# Side-chain changes in a minibinder against a VOC family protein

The starting design was a 65-residue minibinder that lay with its β-sheet against helices and loops of the target, a VOC family protein from Actinomycetes.

Target sequence: MADHDAEHAGRARLSHLGFYVRDLDRQAEFYKKVFRLVETDRGVSGAGDPIVFLTGDSSEHHQLVLTAGLPADAERTWLNQVSFRVASLHDLQAFAGWLTECGVTPSATVSHGNAWSIYFPDPEGNNVEVYASSPWYVPQPFREPIDLTRPTQELLDETFASVKNNGEFAPIDTWTEQLDRRLATAESAS

Starting binder sequence: DDAERLLIRLLRDGDIFFYIVERRRDGSIYIYIIDRDETIYDFDIFRRDGRRRVRVRIRRLEDRR

Structure prediction before any mutation:
């Protein structure tokens, strides 16, 4: 009997998510318009439900999968949120303007200290987030309202002021380096 | 250009706490720098008359007592 030195698979990475929708075409058109996603395929799932595949990143055939057949007695899908990232606070402010052009009203615009976020509903009331990362870390959860119509530098100042005296505040790069070490330890132990 | 020289000096020799670089759609660049004394530098890098220009604004956090 050989010693059982199992080869460890590499770390799996989150790739995409899928959720059930009530009106597939309406939901697909929303995500294509708001996020400029491309529909890569559509068809029928193994369970017989119509299905649509969407991406905004050519390295992934799909990042988002929408499947018809949300049960008639569900108010909406059981998904806390779907989150998308933009490259900067300035881009997030531009996205807020784009949402207005799309007729979408945010439910909240906030700072998380380590990020800035817009929350808004899709046509079926599912919570959608768009965020940009900040250069700062504070423990989560952390949430304060912000006004994205103000100049970028004022929002940067306001956010830095809100986090700089937190006892666990760190530059994001410092925190990330520590996290990298923790991730390396966890991978070796598995 | 005095602003450009300052930017180069800060990036090379400055005691920088944080900086952020944001590229804008019009091709301009915004750089937000905080040094360890909490002095804030707003750099705007843009084109004017076909030439690269750099502008800086130097300030303190506006949270006064």

On the binder's first strand, Phe17, Phe18 and Ile20 covered a hydrophobic patch formed by target Pro135, Trp136, Leu156, Phe160, Phe169 and Pro171, while Glu22 and Arg24 met target Ser88 and His90. Binder Tyr32 and Arg59 made polar contacts with target Asp157, and binder Glu38 paired with target Lys164.

Every structure, gain, loss and tie described here was computed, not measured. Each candidate was made from, and compared with, the parent sequence, meaning the best binder up to that point.

## Candidate 1

Against the target, the variant with lysine in place of Glu38, lysine in place of Arg57 and methionine in place of Leu61 was predicted to perform worse than the parent sequence. It could not be placed reliably. Glu38 had formed a salt bridge with target Lys164, so charge repulsion was a plausible cause, though the other changes may have contributed.

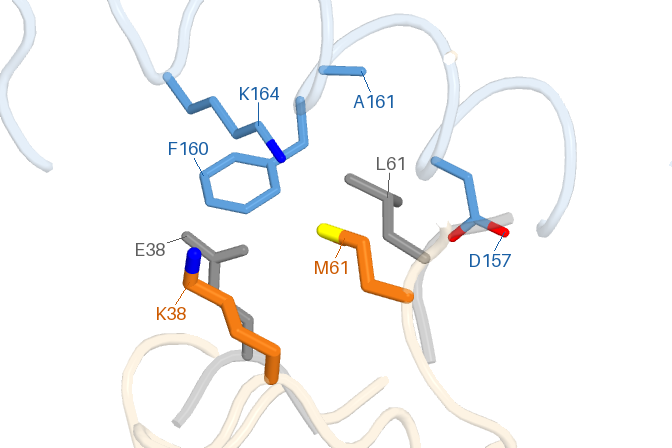
Methionine in place of Leu61 and lysine in place of Glu38, with old side chains gray, new ones orange, and target Asp157, Phe160, Ala161 and Lys164 blue. In every panel, a dashed line is a polar contact in that particular model; the description keeps to bonds found in a majority of the models.

## Candidate 2

With tryptophan in place of Phe17 and phenylalanine in place of Leu61, predicted binding went up. Trp17 kept the contacts with target Phe160 and Phe169. In a binder loop, Phe61 retained leucine's contacts with target Asp157, Ala161 and Lys164 and added Phe160, while binder Arg65 reached target Ala161. The extra aromatic packing may have helped, but neither change was tested alone. Both were carried forward.

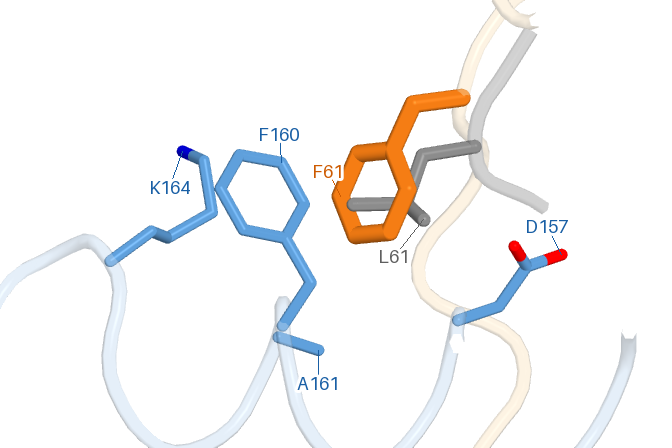
Phenylalanine in place of Leu61, beside target Asp157, Phe160, Ala161 and Lys164.

## Candidate 3

When lysine in place of Glu22 and glutamate in place of Asp42 were introduced, the modelled complex was far weaker. No dependable binding arrangement emerged. Asp42 had only grazed target Gln153, whereas Glu22 had hydrogen-bonded to the backbone of target His90. Lysine cannot accept such a bond, making it the likelier cause.

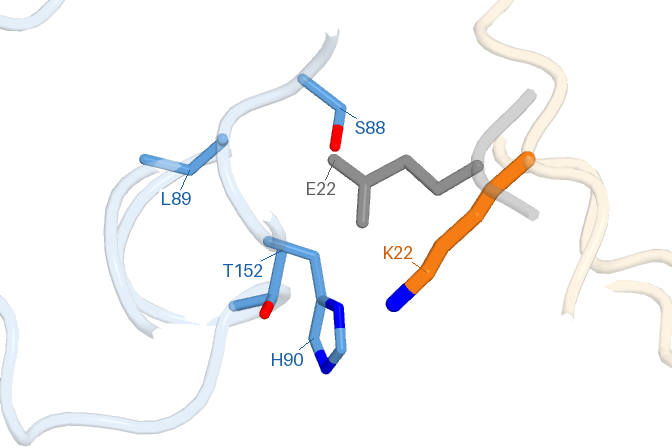
Lysine in place of Glu22, near target Ser88, Leu89 and His90.

## Candidate 4

With phenylalanine in place of Tyr30 and proline in place of Tyr32, binding was expected to be greatly reduced. The binder's position became uncertain. Both tyrosines had rested on target Leu156, and Tyr32 had hydrogen-bonded to target Asp157. Proline lacks both that hydroxyl and the backbone NH used in sheet pairing, so it may also have distorted the second strand.

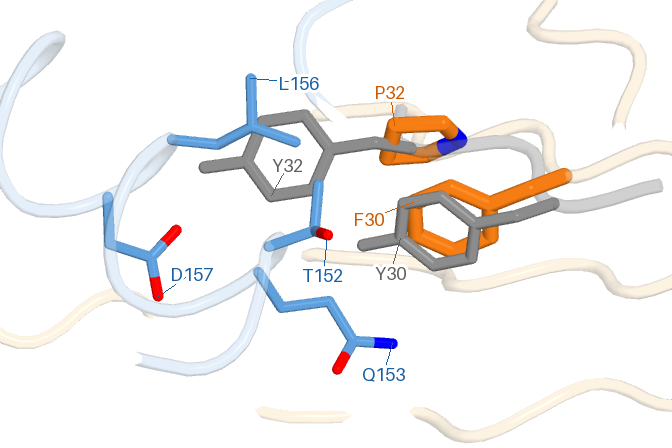
Phenylalanine in place of Tyr30 and proline in place of Tyr32, near target Gln153, Leu156 and Asp157.

## Candidate 5

For the variant with proline in place of Glu22 and threonine in place of Ile40, predicted engagement with the target faded sharply. The model found no convincing placement. Ile40 had scarcely met target Asp157, so suspicion fell on proline, which removed the carboxylate bonded to target His90 and is poorly suited to a strand.

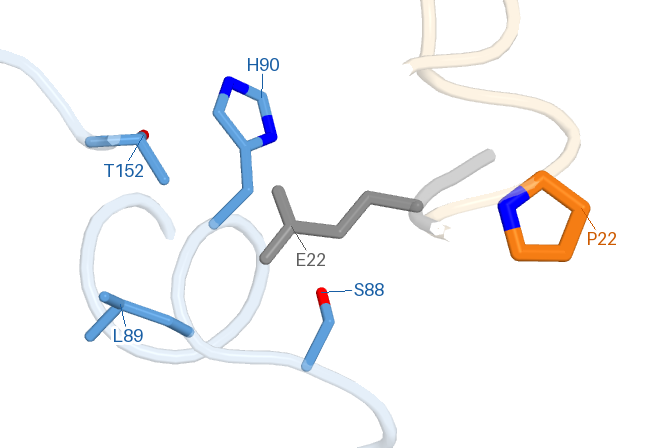
Proline in place of Glu22, overlaid on the parent's pose near target Ser88, Leu89 and His90.

## Candidate 6

The variant with tyrosine in place of both Phe18 and Glu22 was predicted to perform far worse than the parent sequence. Its contacts could not be assigned with confidence. Tyr18 added a hydroxyl to a ring that had lain among target Trp136, Phe160, Phe169 and Pro171, and Tyr22 replaced a compact hydrogen-bond acceptor with a bulky ring. Either could have been costly.

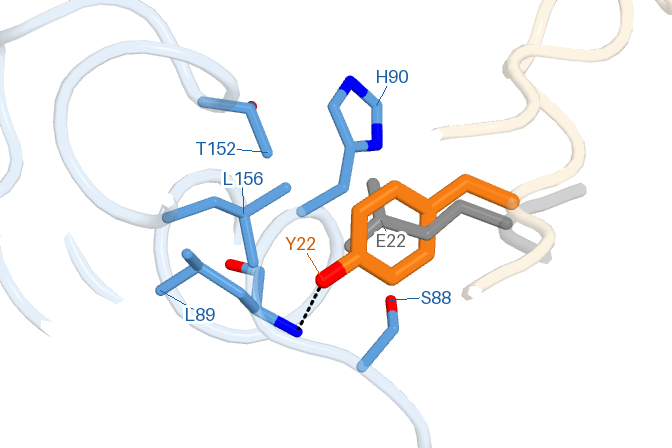
Tyrosine in place of Glu22, near target Ser88, His90 and Leu156.

## Candidate 7

With tyrosine in place of Phe18, glutamate in place of Ile20 and arginine in place of Glu22, computed binding dropped steeply. No trustworthy complex resulted. Ile20 had contacted target Pro135 and Leu156, a nonpolar setting where a charge would probably be unfavorable, and arginine could not mimic Glu22 as an acceptor. The three effects could not be separated.

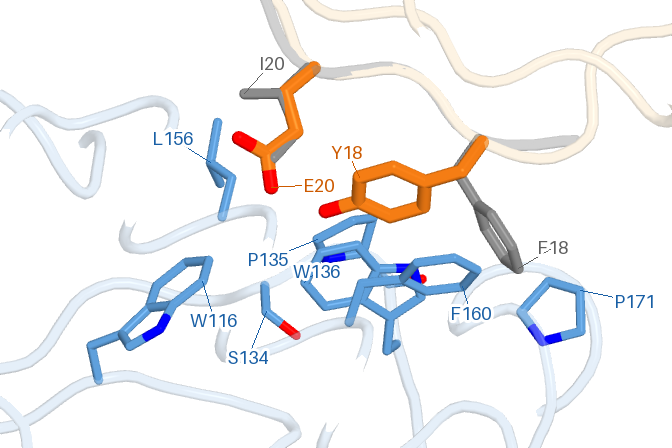
Tyrosine in place of Phe18 and glutamate in place of Ile20, overlaid on the parent's pose near target Pro135, Trp136, Leu156 and Phe160.

## Candidate 8

When lysine in place of Glu22 and leucine in place of Phe61 were introduced, the predicted complex was much weaker. Its geometry was unresolved. Leu61 had been compatible with a defined interface in the starting design, which again pointed to the loss of Glu22 and its bond to target His90.

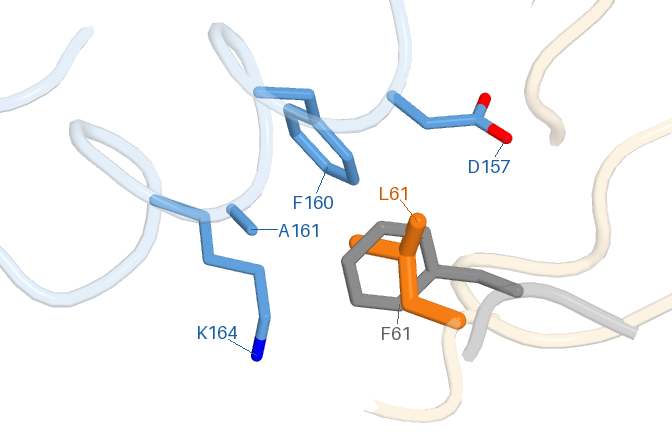
Leucine in place of Phe61, near target Asp157, Phe160, Ala161 and Lys164.

## Candidate 9

With leucine in place of Trp17 and tyrosine in place of Ile20, binding was predicted to be greatly enhanced. Leu17 gave up tryptophan's contacts with target Phe160 and Phe169 and only brushed Pro171. Tyr20, however, kept isoleucine's contacts with target Pro135 and Leu156, reached Trp116 and hydrogen-bonded to the Leu89 backbone. Binder Tyr32 also gained contact with target Trp136.

Tyrosine's combination of a ring for packing and a hydroxyl for bonding offered a reasonable explanation, although Leu17 may have helped the sheet settle. Both changes entered the parent sequence.

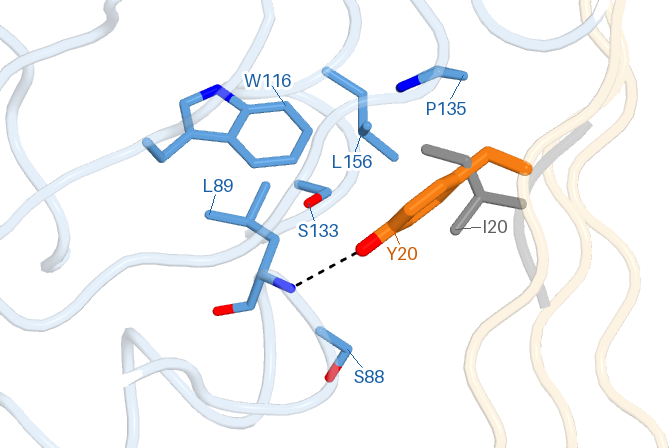
Tyrosine in place of Ile20, among target Leu89, Trp116, Pro135 and Leu156.

## Candidate 10

For the variant with tyrosine in place of Phe18, glutamine in place of Glu22 and tyrosine in place of Arg24, modelled engagement fell sharply. Tyr18 touched more of the hydrophobic patch, and Tyr24 still met target His90. Gln22, however, bonded to target Ser88 instead of the Leu89 and His90 backbone. Binder Tyr20 gained other contacts but left target Pro135, and binder Tyr30 left target Leu156. The added packing apparently did not repay these losses.

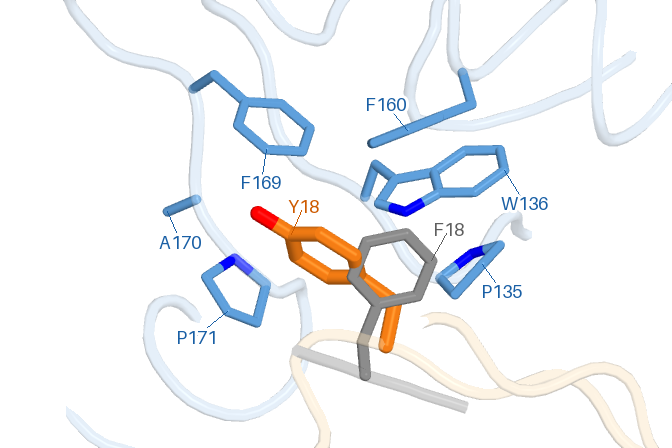
Tyrosine in place of Phe18, beside target Trp136, Phe160, Phe169 and Pro171.

## Candidate 11

The variant with valine in place of Phe18, leucine in place of Tyr32 and asparagine in place of Arg57 was computed to perform far worse than the parent sequence. Val18 kept target Trp136 and traded Phe160 for Pro135, while Arg57 had been only marginally involved. Leu32 still touched target Leu156 but lost the Trp136 contact and the Asp157 hydrogen bond, perhaps the most damaging difference.

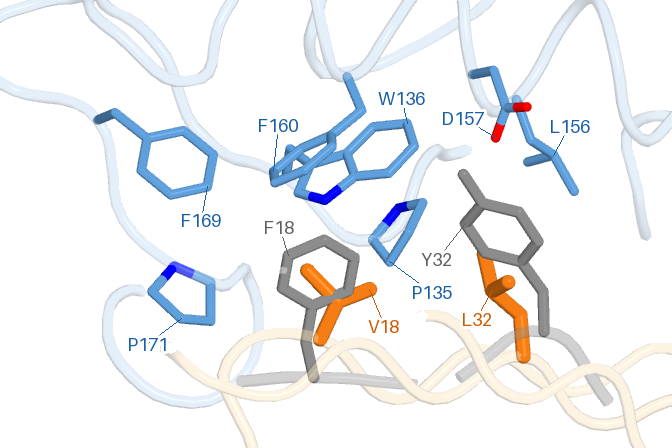
Valine in place of Phe18 and leucine in place of Tyr32, near target Pro135, Trp136, Leu156 and Asp157.

## Candidate 12

With serine in place of Asp1 and alanine in place of Phe18, predicted binding stayed about level. Position 1 had no lasting target contact. Phe18 had pressed against target Trp136 and Phe160, whereas alanine only skimmed Pro135 and Trp136. Binder Leu17 and Glu38 now met target Phe160, possibly compensating. The ring thus seemed dispensable, but the parent sequence was retained.

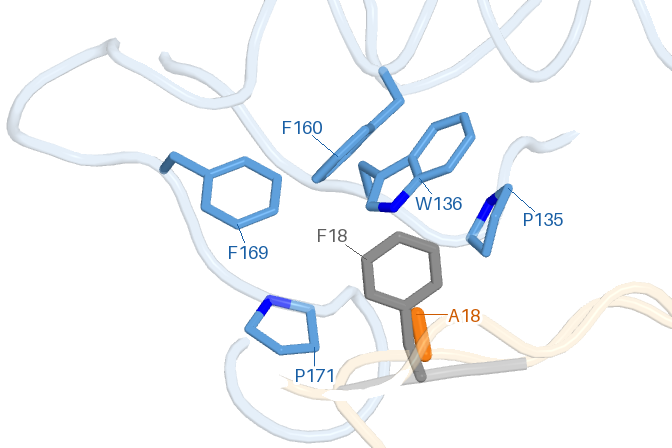
Alanine in place of Phe18, near target Pro135, Trp136 and Phe160.

## Candidate 13

When aspartate in place of Phe18, leucine in place of Arg24 and tyrosine in place of Arg59 were introduced, the modelled complex was far weaker. The binder sat differently, without the contact from Arg24 to target His90 or the salt bridge from Arg59 to target Asp157. Asp18 only grazed target Leu156. Since alanine had been tolerated there, its charge seemed a likelier problem than its small size.

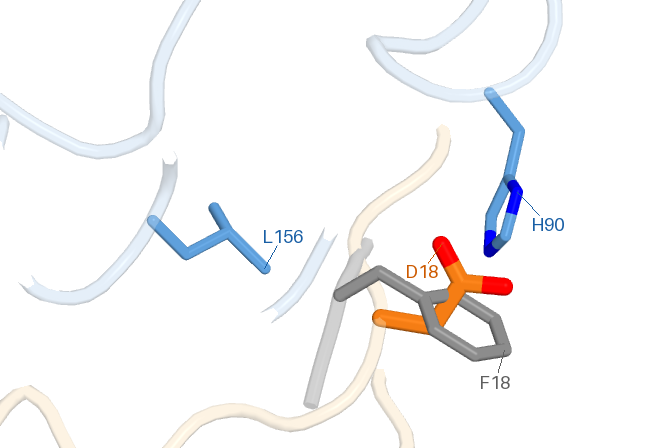
Aspartate in place of Phe18, with the parent binder overlaid on the new pose near target His90 and Leu156.

## Candidate 14

With tryptophan in place of Tyr20 and glutamate in place of Tyr32, expected binding was severely reduced. The binder had no well-defined position. Tryptophan lacked the hydroxyl that had reached the backbone of target Leu89 and may have been too bulky. Glu32 removed a packing ring and may have repelled target Asp157.

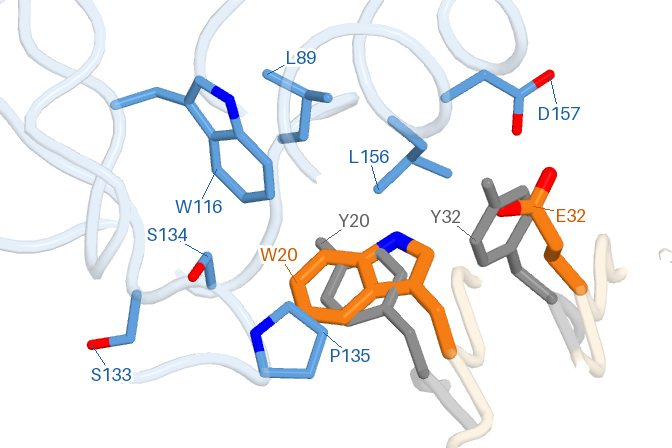
Tryptophan in place of Tyr20 and glutamate in place of Tyr32, near target Leu89, Trp116, Leu156 and Asp157.

## Candidate 15

For the variant with glutamate in place of Ile8, alanine in place of Phe18 and arginine in place of Val21, predicted engagement intensified. Ala18 lost the ring's contact with target Phe160 but nestled against Pro135 and Trp136. The backbone of binder Leu17 hydrogen-bonded to target Trp136, and binder Leu17 and Glu38 covered target Phe160. Binder Glu22 lost its bond to target Leu89, and binder Phe61 its contact with target Asp157.

A small side chain may have let the strand approach more closely. Yet Ala18 had brought no gain in candidate 12, and positions 8 and 21 made no steady target contact, so the contacts did not fully explain the result. All three changes were carried forward.

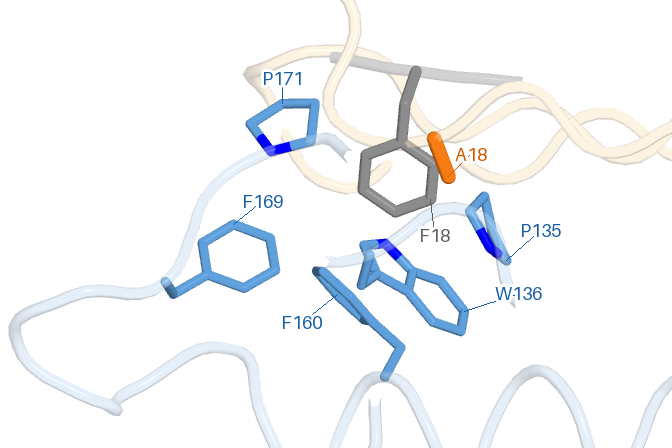
Alanine in place of Phe18, beside target Pro135, Trp136 and Phe160.

## Candidate 16

The variant with glutamate in place of both Asp13 and Arg51 was predicted to perform on par with the parent sequence. Neither position held a target contact before or after, which probably explained why even a charge reversal mattered little. The changes were not kept.

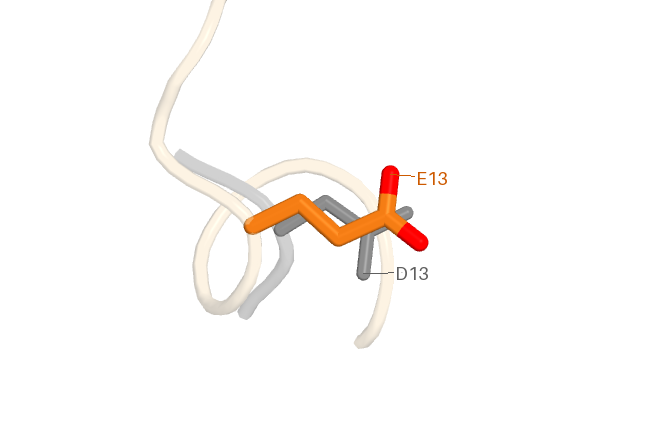
Glutamate in place of Asp13, with no target residue near enough to be drawn.

## Candidate 17

With phenylalanine in place of Leu17, glutamate in place of Arg48 and leucine in place of Phe61, computed binding went down steeply. Phe17 reached target Phe169 but lost the backbone bond to Trp136. Binder Ala18 left target Pro135, and binder Glu8 came near the like-charged target Asp173. Leu61 kept the ring's partners and added target Asp157, although binder Arg65 left target Ala161. Position 48 stayed out of the interface. A displaced first strand was a possible cause, but no single change could be blamed.

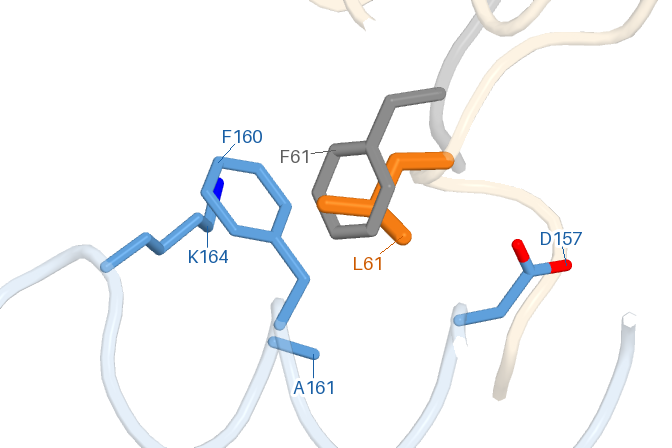
Leucine in place of Phe61, beside target Asp157, Phe160, Ala161 and Lys164.

## The final design and the target's preferences

Candidate 15 was the best design, with a confidently modelled interface and predicted binding far better than at the start. It carried Glu8, Leu17, Ala18, Tyr20, Arg21 and Phe61.

Final binder sequence: DDAERLLERLLRDGDILAYYRERRRDGSIYIYIIDRDETIYDFDIFRRDGRRRVRVRIRRFEDRR

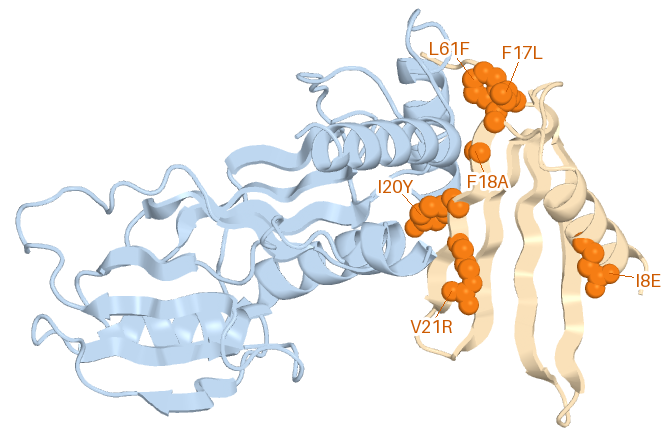
The final complex, with the target pale blue, the binder pale orange and side chains that differ from the start as orange spheres.

Because changes always came in groups, preferences at single positions remained inferences. The predictions favored a binder that combined packing with well-placed hydrogen bonds: tyrosine at 20 to meet target Trp116, Pro135, Leu156 and the Leu89 backbone, glutamate at 22 for the His90 backbone, and tyrosine at 32 for Trp136, Leu156 and Asp157. Near target Trp136 and Phe160, binder Leu17 and Ala18 sufficed without large rings, while Ile34 and an aromatic residue at 61 covered Phe160 further. Around this center, binder Arg24 and Tyr30 rested on target His90 and Leu156, and binder Glu38 and Arg59 complemented the charges of target Lys164 and Asp157.

The predictions disfavored designs that replaced Glu22 or Tyr32, put proline in the contacting strands, placed acidic residues at 18, 20 or 32, enlarged Tyr20 to tryptophan, or removed the charge pairing at 38 or 59.